Engineer: The target is cytidine deaminase from a Deltaproteobacteria bacterium: MKKIHQILFEHSKAVIQNSYSPYSRIRVGSTVITKEGVIFAGCNVENSSYGATICAERVALTKAISEGFRDFVAIGILSDRFEYIPPCGICRQFIEELSPKIDVYLFDSKGNYKKYKINRLLPYGFKIGD

The starting minibinder is: GDEEKLKEAREDLEELMEVFEIDSPEKLRRVFKNIFTDLESMIYIYRALKEIYEENKDEKSKEFLEEFKELFKEYLKKNGIDVEEVFKKV

Analyst: Every structure and outcome here is a computed prediction, with no experimental confirmation.

Engineer: The first mutant changes binder Glu15 to Asp, Arg30 to Leu and Ser41 to Val. Glu15 grazes target Lys3 and Ile4, Arg30 grazes target Glu36, and Ser41 hydrogen-bonds to the target's Met1 backbone. Is affinity enhanced over the starting template?

Analyst: No, predicted affinity is diminished, and no reliable pose emerges. Valine lacks serine's hydroxyl, which may matter, but the mutations cannot be separated.

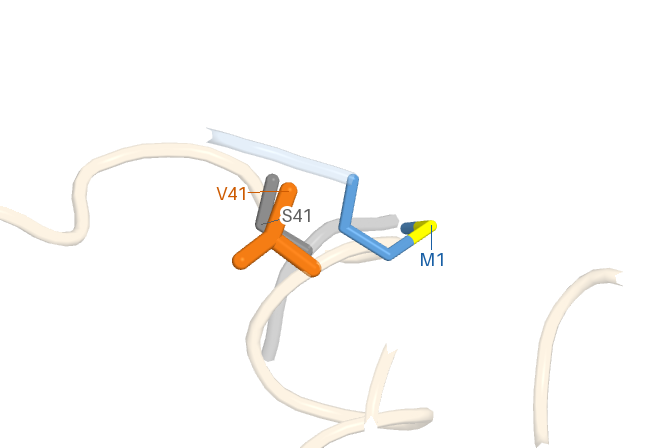
Ser41 to Val beside target Met1, with the old side chain gray, the new one orange and the target blue. These views use one predicted model apiece and draw its polar contacts as dashes; a bond that most other predictions lack is treated as absent in the text.

Engineer: Binder Lys57, in a loop, has no consistent target contact. Does Lys57 to Gly leave the target bound more firmly?

Analyst: No, about as firmly in the model, so the template stays. Glycine makes no stable contact either, and binder Lys5 leaves target Met1 at no apparent cost.

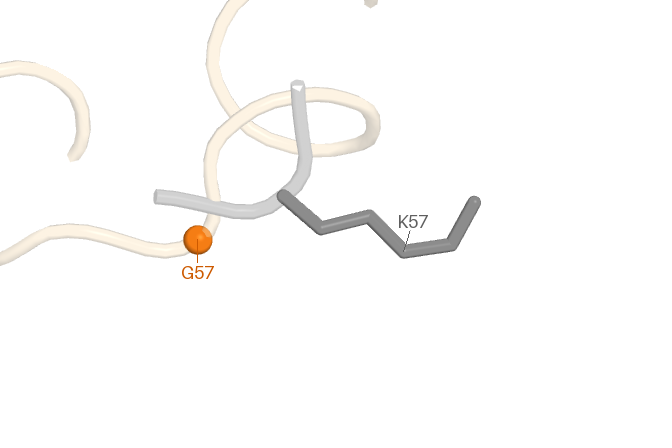
Lys57 to Gly, with no target residue nearby.

Engineer: Binder Asp12 forms a salt bridge with target Lys3, Val19 rests against target Ile4 and Val73, and Ile81 has no lasting contact. Is a mutant with Asp12 to Leu, Val19 to Glu and Ile81 to Leu stronger or weaker?

Analyst: Much weaker, by prediction, with no dependable pose. Removing a salt bridge while putting charge against a hydrophobic patch could explain that.

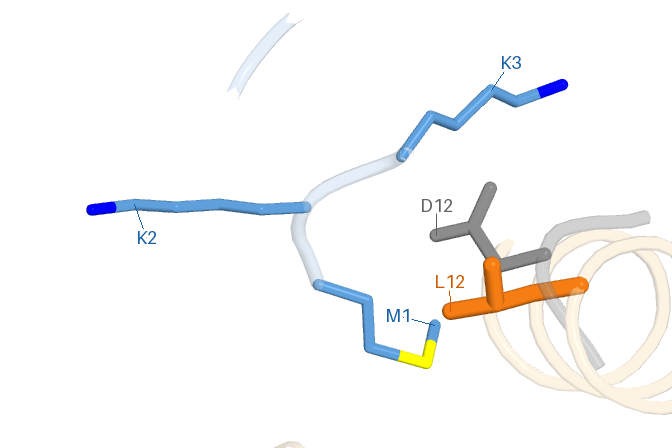
Asp12 to Leu near target Met1, Lys2 and Lys3.

Engineer: Binder Glu11 pairs with target Lys3, Phe20 nestles among target Ile4, Ile33, Lys35, Gly37 and Val73, and Ser41 bonds to the target backbone. How do Glu11 to Trp, Phe20 to Met and Ser41 to Arg together stack up against the template?

Analyst: Far behind on predicted binding. The pose is uncertain, and three interactions change at once, so none can be singled out.

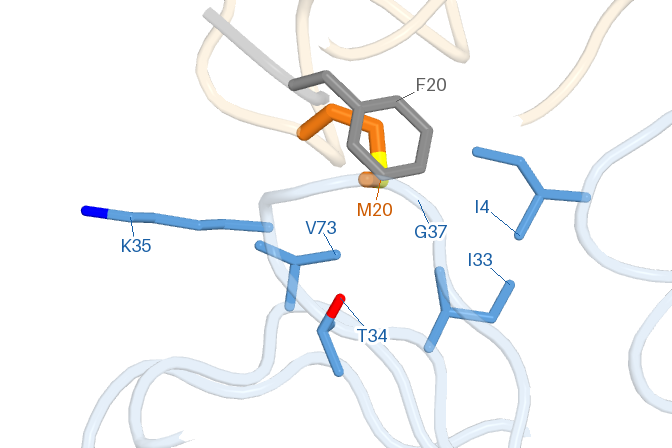
Phe20 to Met among target Ile4, Ile33, Lys35 and Val73.

Engineer: Binder Ile35, in helix 2, touches target Ile7 and Gly37. Does Ile35 to Leu enhance affinity?

Analyst: Yes, predicted affinity is greatly enhanced, and this becomes the template. Leucine meets target Ile33 and Gly37, while binder Leu16 gains target Met1 and binder Asp38 gains target Lys2. Branching farther from the backbone probably suits this hydrophobic surface.

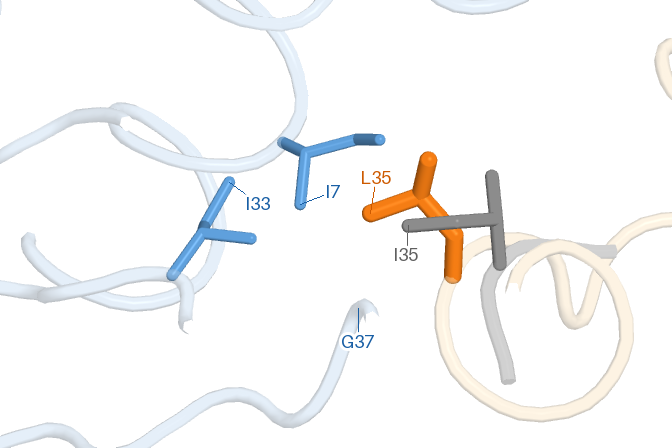
Ile35 to Leu beside target Ile7, Ile33 and Gly37.

Engineer: Binder loop residue Thr37 has no regular target partner. I'm curious whether Thr37 to Glu holds the target more firmly.

Analyst: Yes, more firmly in the prediction, so it is carried forward. Glutamate only brushes target His11, too little contact to explain the gain clearly.

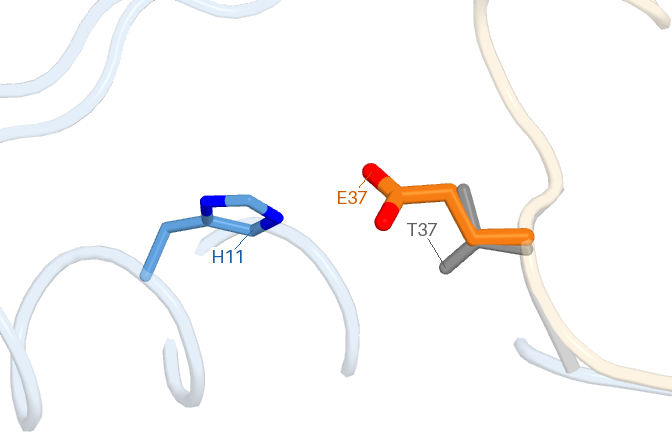
Thr37 to Glu near target His11.

Engineer: Binder Asp12, in helix 1, lies against target Met1 and salt-bridges target Lys3. Is Asp12 to Val a stronger or weaker binder?

Analyst: Weaker, as modelled. Valine touches target Met1, Lys2 and Lys3, but the salt bridge disappears, as does one from binder Glu8 to the same lysine. Packing apparently cannot replace charge pairing here.

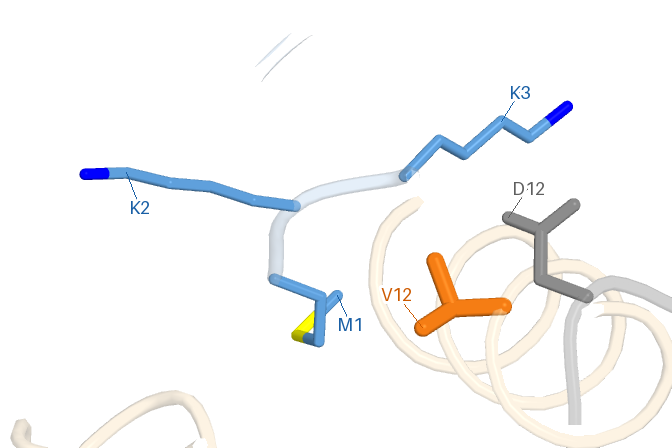
Asp12 to Val beside target Met1, Lys2 and Lys3.

Engineer: Binder Ser41, in helix 3, now hydrogen-bonds to the target's Lys2 backbone. How does Ser41 to Asp compare with the template?

Analyst: Behind it on computed binding. Aspartate keeps the bond and touches target Met1, but binder Phe36 and Asp38 lose target Lys2, and binder Leu35 loses target Ile33. The added charge may unsettle the neighboring binder loop.

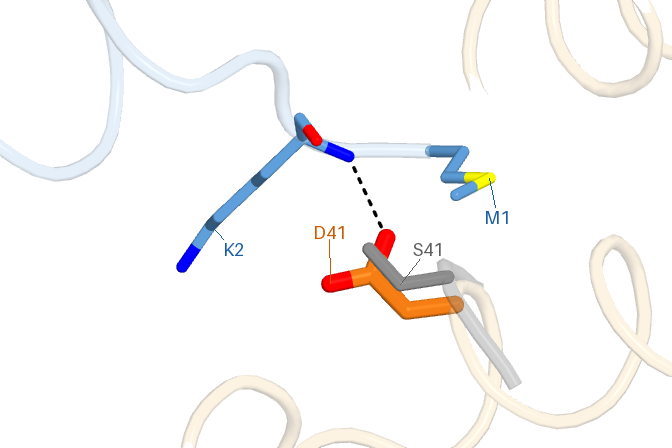
Ser41 to Asp beside target Met1 and Lys2.

Engineer: Binder Ile45, also in helix 3, contacts target Met1. Does Ile45 to Phe show enhanced affinity?

Analyst: No, predicted affinity is sharply diminished. The ring still meets target Met1, which gains binder Glu8 and Tyr44 but loses binder Asp12 and Leu16. The extra bulk probably displaces the methionine from its seat between the helices.

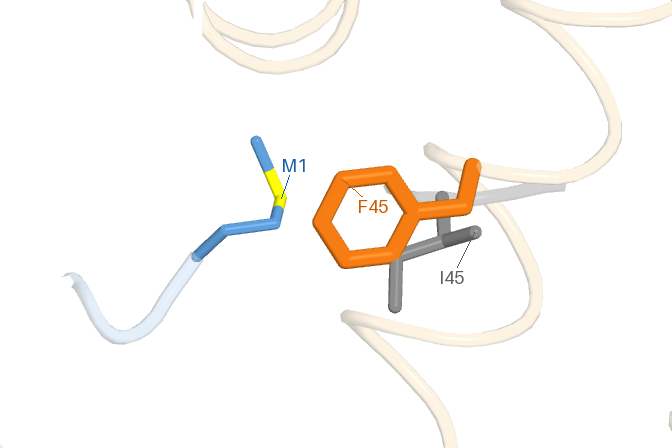
Ile45 to Phe beside target Met1.

Engineer: Binder Lys5, in helix 1, has no persistent contact in this template. Does Lys5 to Glu leave the target bound more firmly?

Analyst: No, less firmly in the model. Glutamate finds no partner either, and the salt bridge from binder Glu8 to target Lys3 is lost, along with some packing. The charge reversal seems to act indirectly.

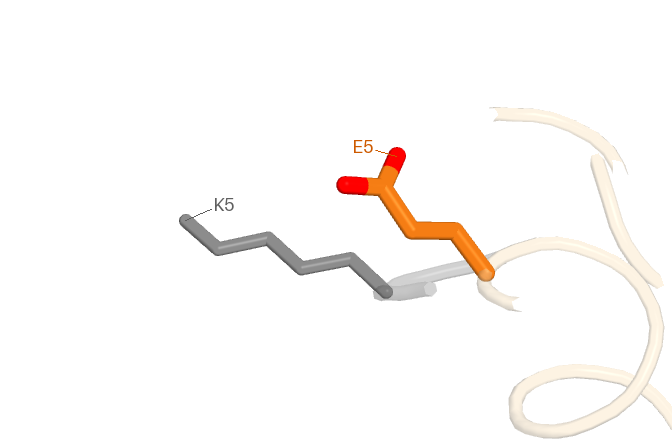
Lys5 to Glu, with the old binder laid onto the new pose and no target residue nearby.

Engineer: Binder Lys60, in helix 4, also lacks a stable target contact. Is Lys60 to Ile stronger or weaker?

Analyst: Weaker, by prediction. Isoleucine stays off the target too, and the contacts offer no explanation.

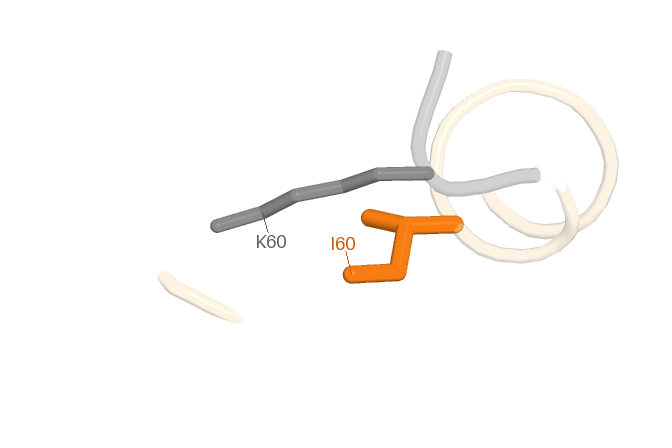
Lys60 to Ile, with no target residue close enough to draw.

Engineer: Binder Asn34, in helix 2, hydrogen-bonds to the target's Glu36 backbone and lies against its Gly37 and Val38. How does Asn34 to Phe stack up?

Analyst: Far behind on predicted binding, without a trustworthy pose. Phenylalanine's side chain cannot make that bond and may be too large so near the target backbone.

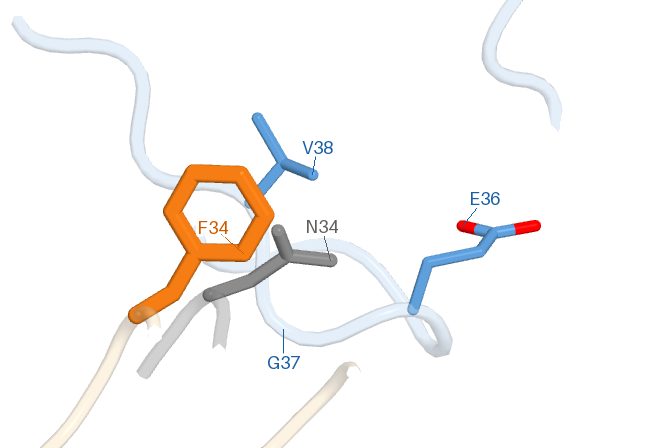
Asn34 to Phe beside target Glu36, Gly37 and Val38.

Engineer: Binder Leu35 currently touches target Ile7, Ile33 and Gly37. Does changing Leu35 to Ile enhance affinity?

Analyst: No, computed affinity is diminished. Isoleucine retains only target Gly37. Since these side chains are isomers, shape is the likely difference.

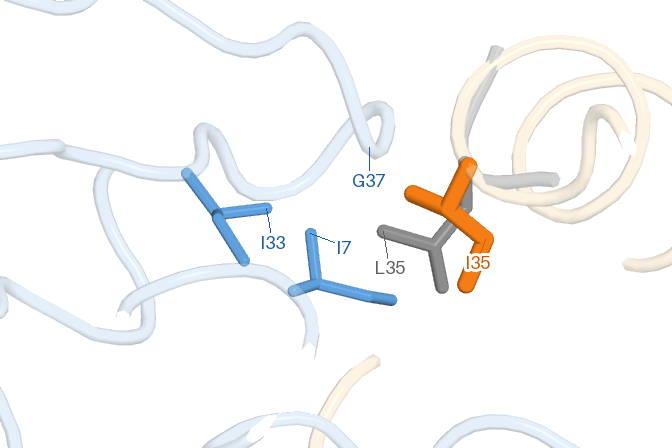
Leu35 to Ile beside target Ile7, Ile33 and Gly37.

Engineer: Binder Val19 contacts target Val73, while binder Arg30 and Glu37 skim target Glu36 and His11, respectively. Do Val19 to Leu, Arg30 to Glu and Glu37 to Asp together hold the target more firmly?

Analyst: Yes, more firmly as modelled, and all three enter the template. Leu19 keeps target Val73, Glu30 settles against target Glu36, and Asp37 grazes target Lys2. Binder Leu35 also gains target Ile4. Closer hydrophobic packing may help, but no single mutation can take the credit.

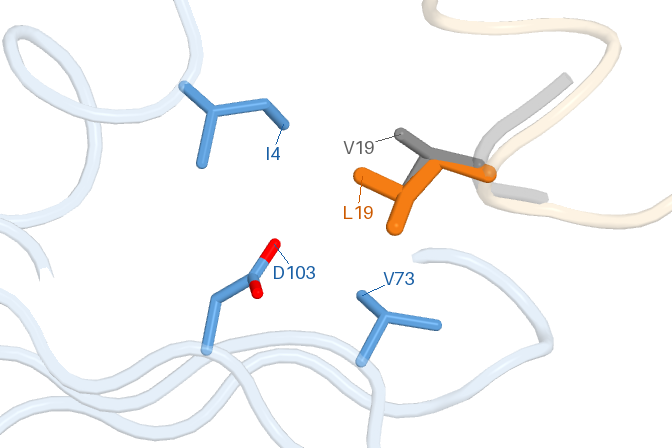
Val19 to Leu near target Ile4, Val73 and Asp103.

Engineer: Binder Phe20, in helix 1, still sits among target Ile4, Ile33, Lys35, Gly37 and Val73. Is Phe20 to Ile stronger or weaker?

Analyst: Weaker, in the prediction. Isoleucine reaches only target Lys35, suggesting that it is too short to fill this pocket.

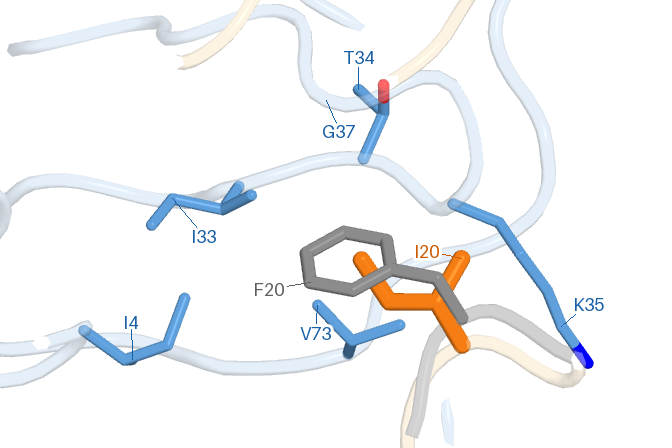
Phe20 to Ile among target Ile4, Ile33, Lys35 and Val73.

Engineer: Binder Val31 leans on target Glu36, binder Asn34 bonds to that residue's backbone, and binder Asp37 grazes target Lys2. How does combining Val31 to Tyr, Asn34 to Lys and Asp37 to Trp compare?

Analyst: Far behind the template on modelled binding, with no settled pose. Crowding and loss of the asparagine's bond are both plausible causes.

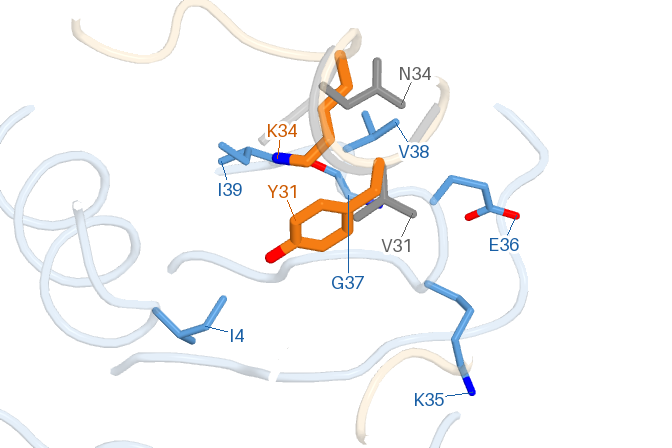
Asn34 to Lys and Val31 to Tyr, laid onto the earlier pose near target Glu36, Gly37 and Val38.

Engineer: Binder Phe20 fills its pocket, Lys27 brushes target Lys35 and Glu36, and Phe36 touches target Met1 and Lys2. Do Phe20 to His, Lys27 to Glu and Phe36 to Met together enhance affinity?

Analyst: No, expected affinity is greatly diminished, and the placement is unreliable. Polar histidine may suit the largely hydrophobic pocket poorly, though the other mutations could contribute.

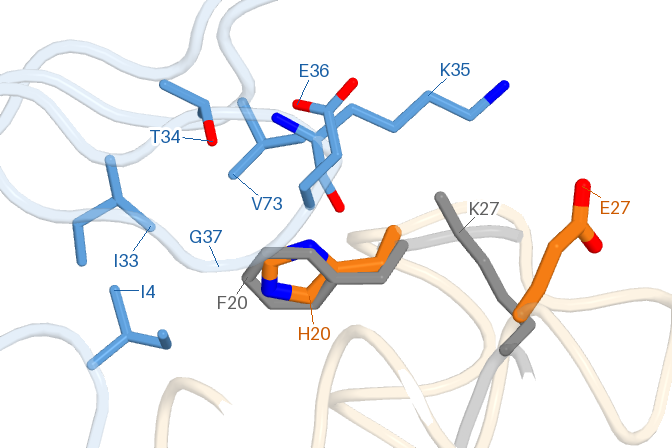
Phe20 to His and Lys27 to Glu near target Ile4, Ile33, Lys35, Glu36 and Val73.

Engineer: Binder Asp12 still touches target Met1 and pairs with target Lys3. Does Asp12 to Phe leave the target bound more firmly?

Analyst: No, far less firmly by prediction. The ring spreads across target Met1 through Ile4, yet target Lys3 loses its salt bridges to binder positions 8 and 12. As with valine, charge seems to matter more than added contact.

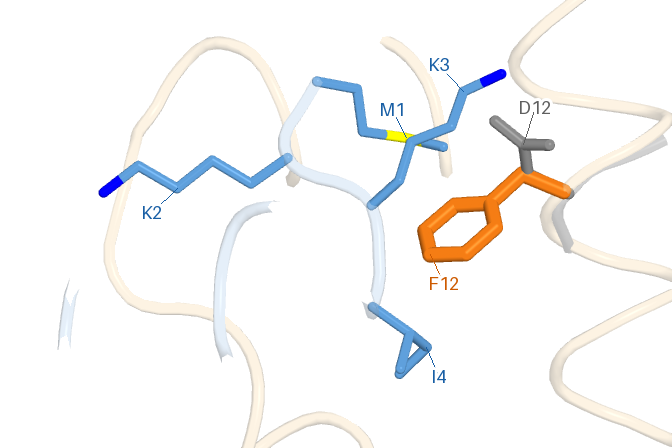
Asp12 to Phe beside target Met1, Lys2, Lys3 and Ile4.

Engineer: Binder Glu30 contacts target Glu36, binder Asn34 bonds to its backbone, and binder Leu35 meets target Ile4, Ile7 and Ile33. Is a mutant with Glu30 to Ile, Asn34 to Thr and Leu35 to Tyr stronger or weaker?

Analyst: Much weaker as computed, with no credible pose. Threonine may fall short of the backbone and tyrosine may overfill leucine's site, but neither effect is isolated.

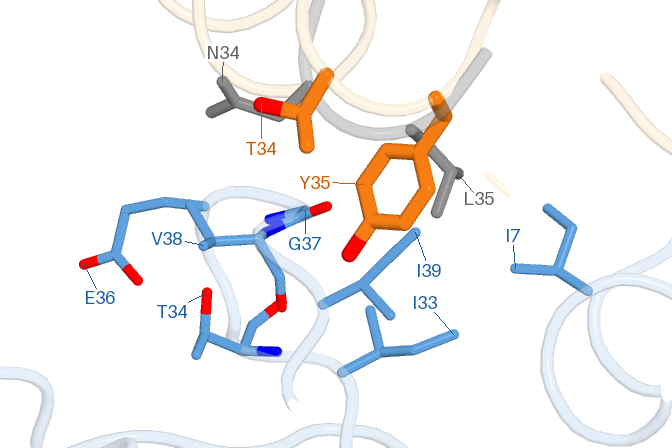
Leu35 to Tyr and Asn34 to Thr, laid onto the earlier pose near target Ile7, Ile33, Glu36 and Val38.

Engineer: Which design is best overall?

Analyst: The one carrying Val19 to Leu, Arg30 to Glu, Ile35 to Leu and Thr37 to Asp. It has a confidently modelled interface and is predicted to bind far better than the start: GDEEKLKEAREDLEELMELFEIDSPEKLREVFKNLFDDLESMIYIYRALKEIYEENKDEKSKEFLEEFKELFKEYLKKNGIDVEEVFKKV

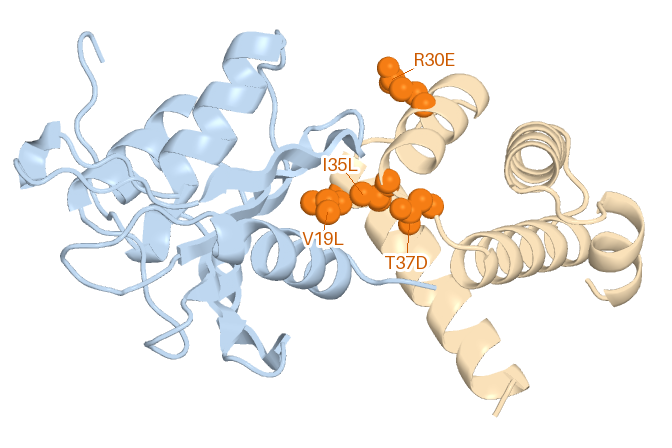
The final complex, with the target pale blue, the binder pale orange and side chains that differ from the start as orange spheres.

Engineer: What does this target want from a binder?

Analyst: The predictions favor well-fitted hydrophobic side chains over target Ile4, Ile7, Ile33 and Val73: phenylalanine at binder position 20, leucine at 35 and probably an aliphatic residue at 19. They favor binder Asp12 and Glu8 pairing with target Lys3, and binder Asn34 and Ser41 bonding to the target backbone at Glu36 and Lys2. Target Met1 sits among binder Ala9, Leu16, Phe36 and Ile45.

On the binder, the predictions argue against hydrophobic replacements at 12, isoleucine at 20 or 35, bulky rings at 34 or 45, and aspartate at 41. They also favor keeping Lys5 and Lys60, even though neither holds the target directly.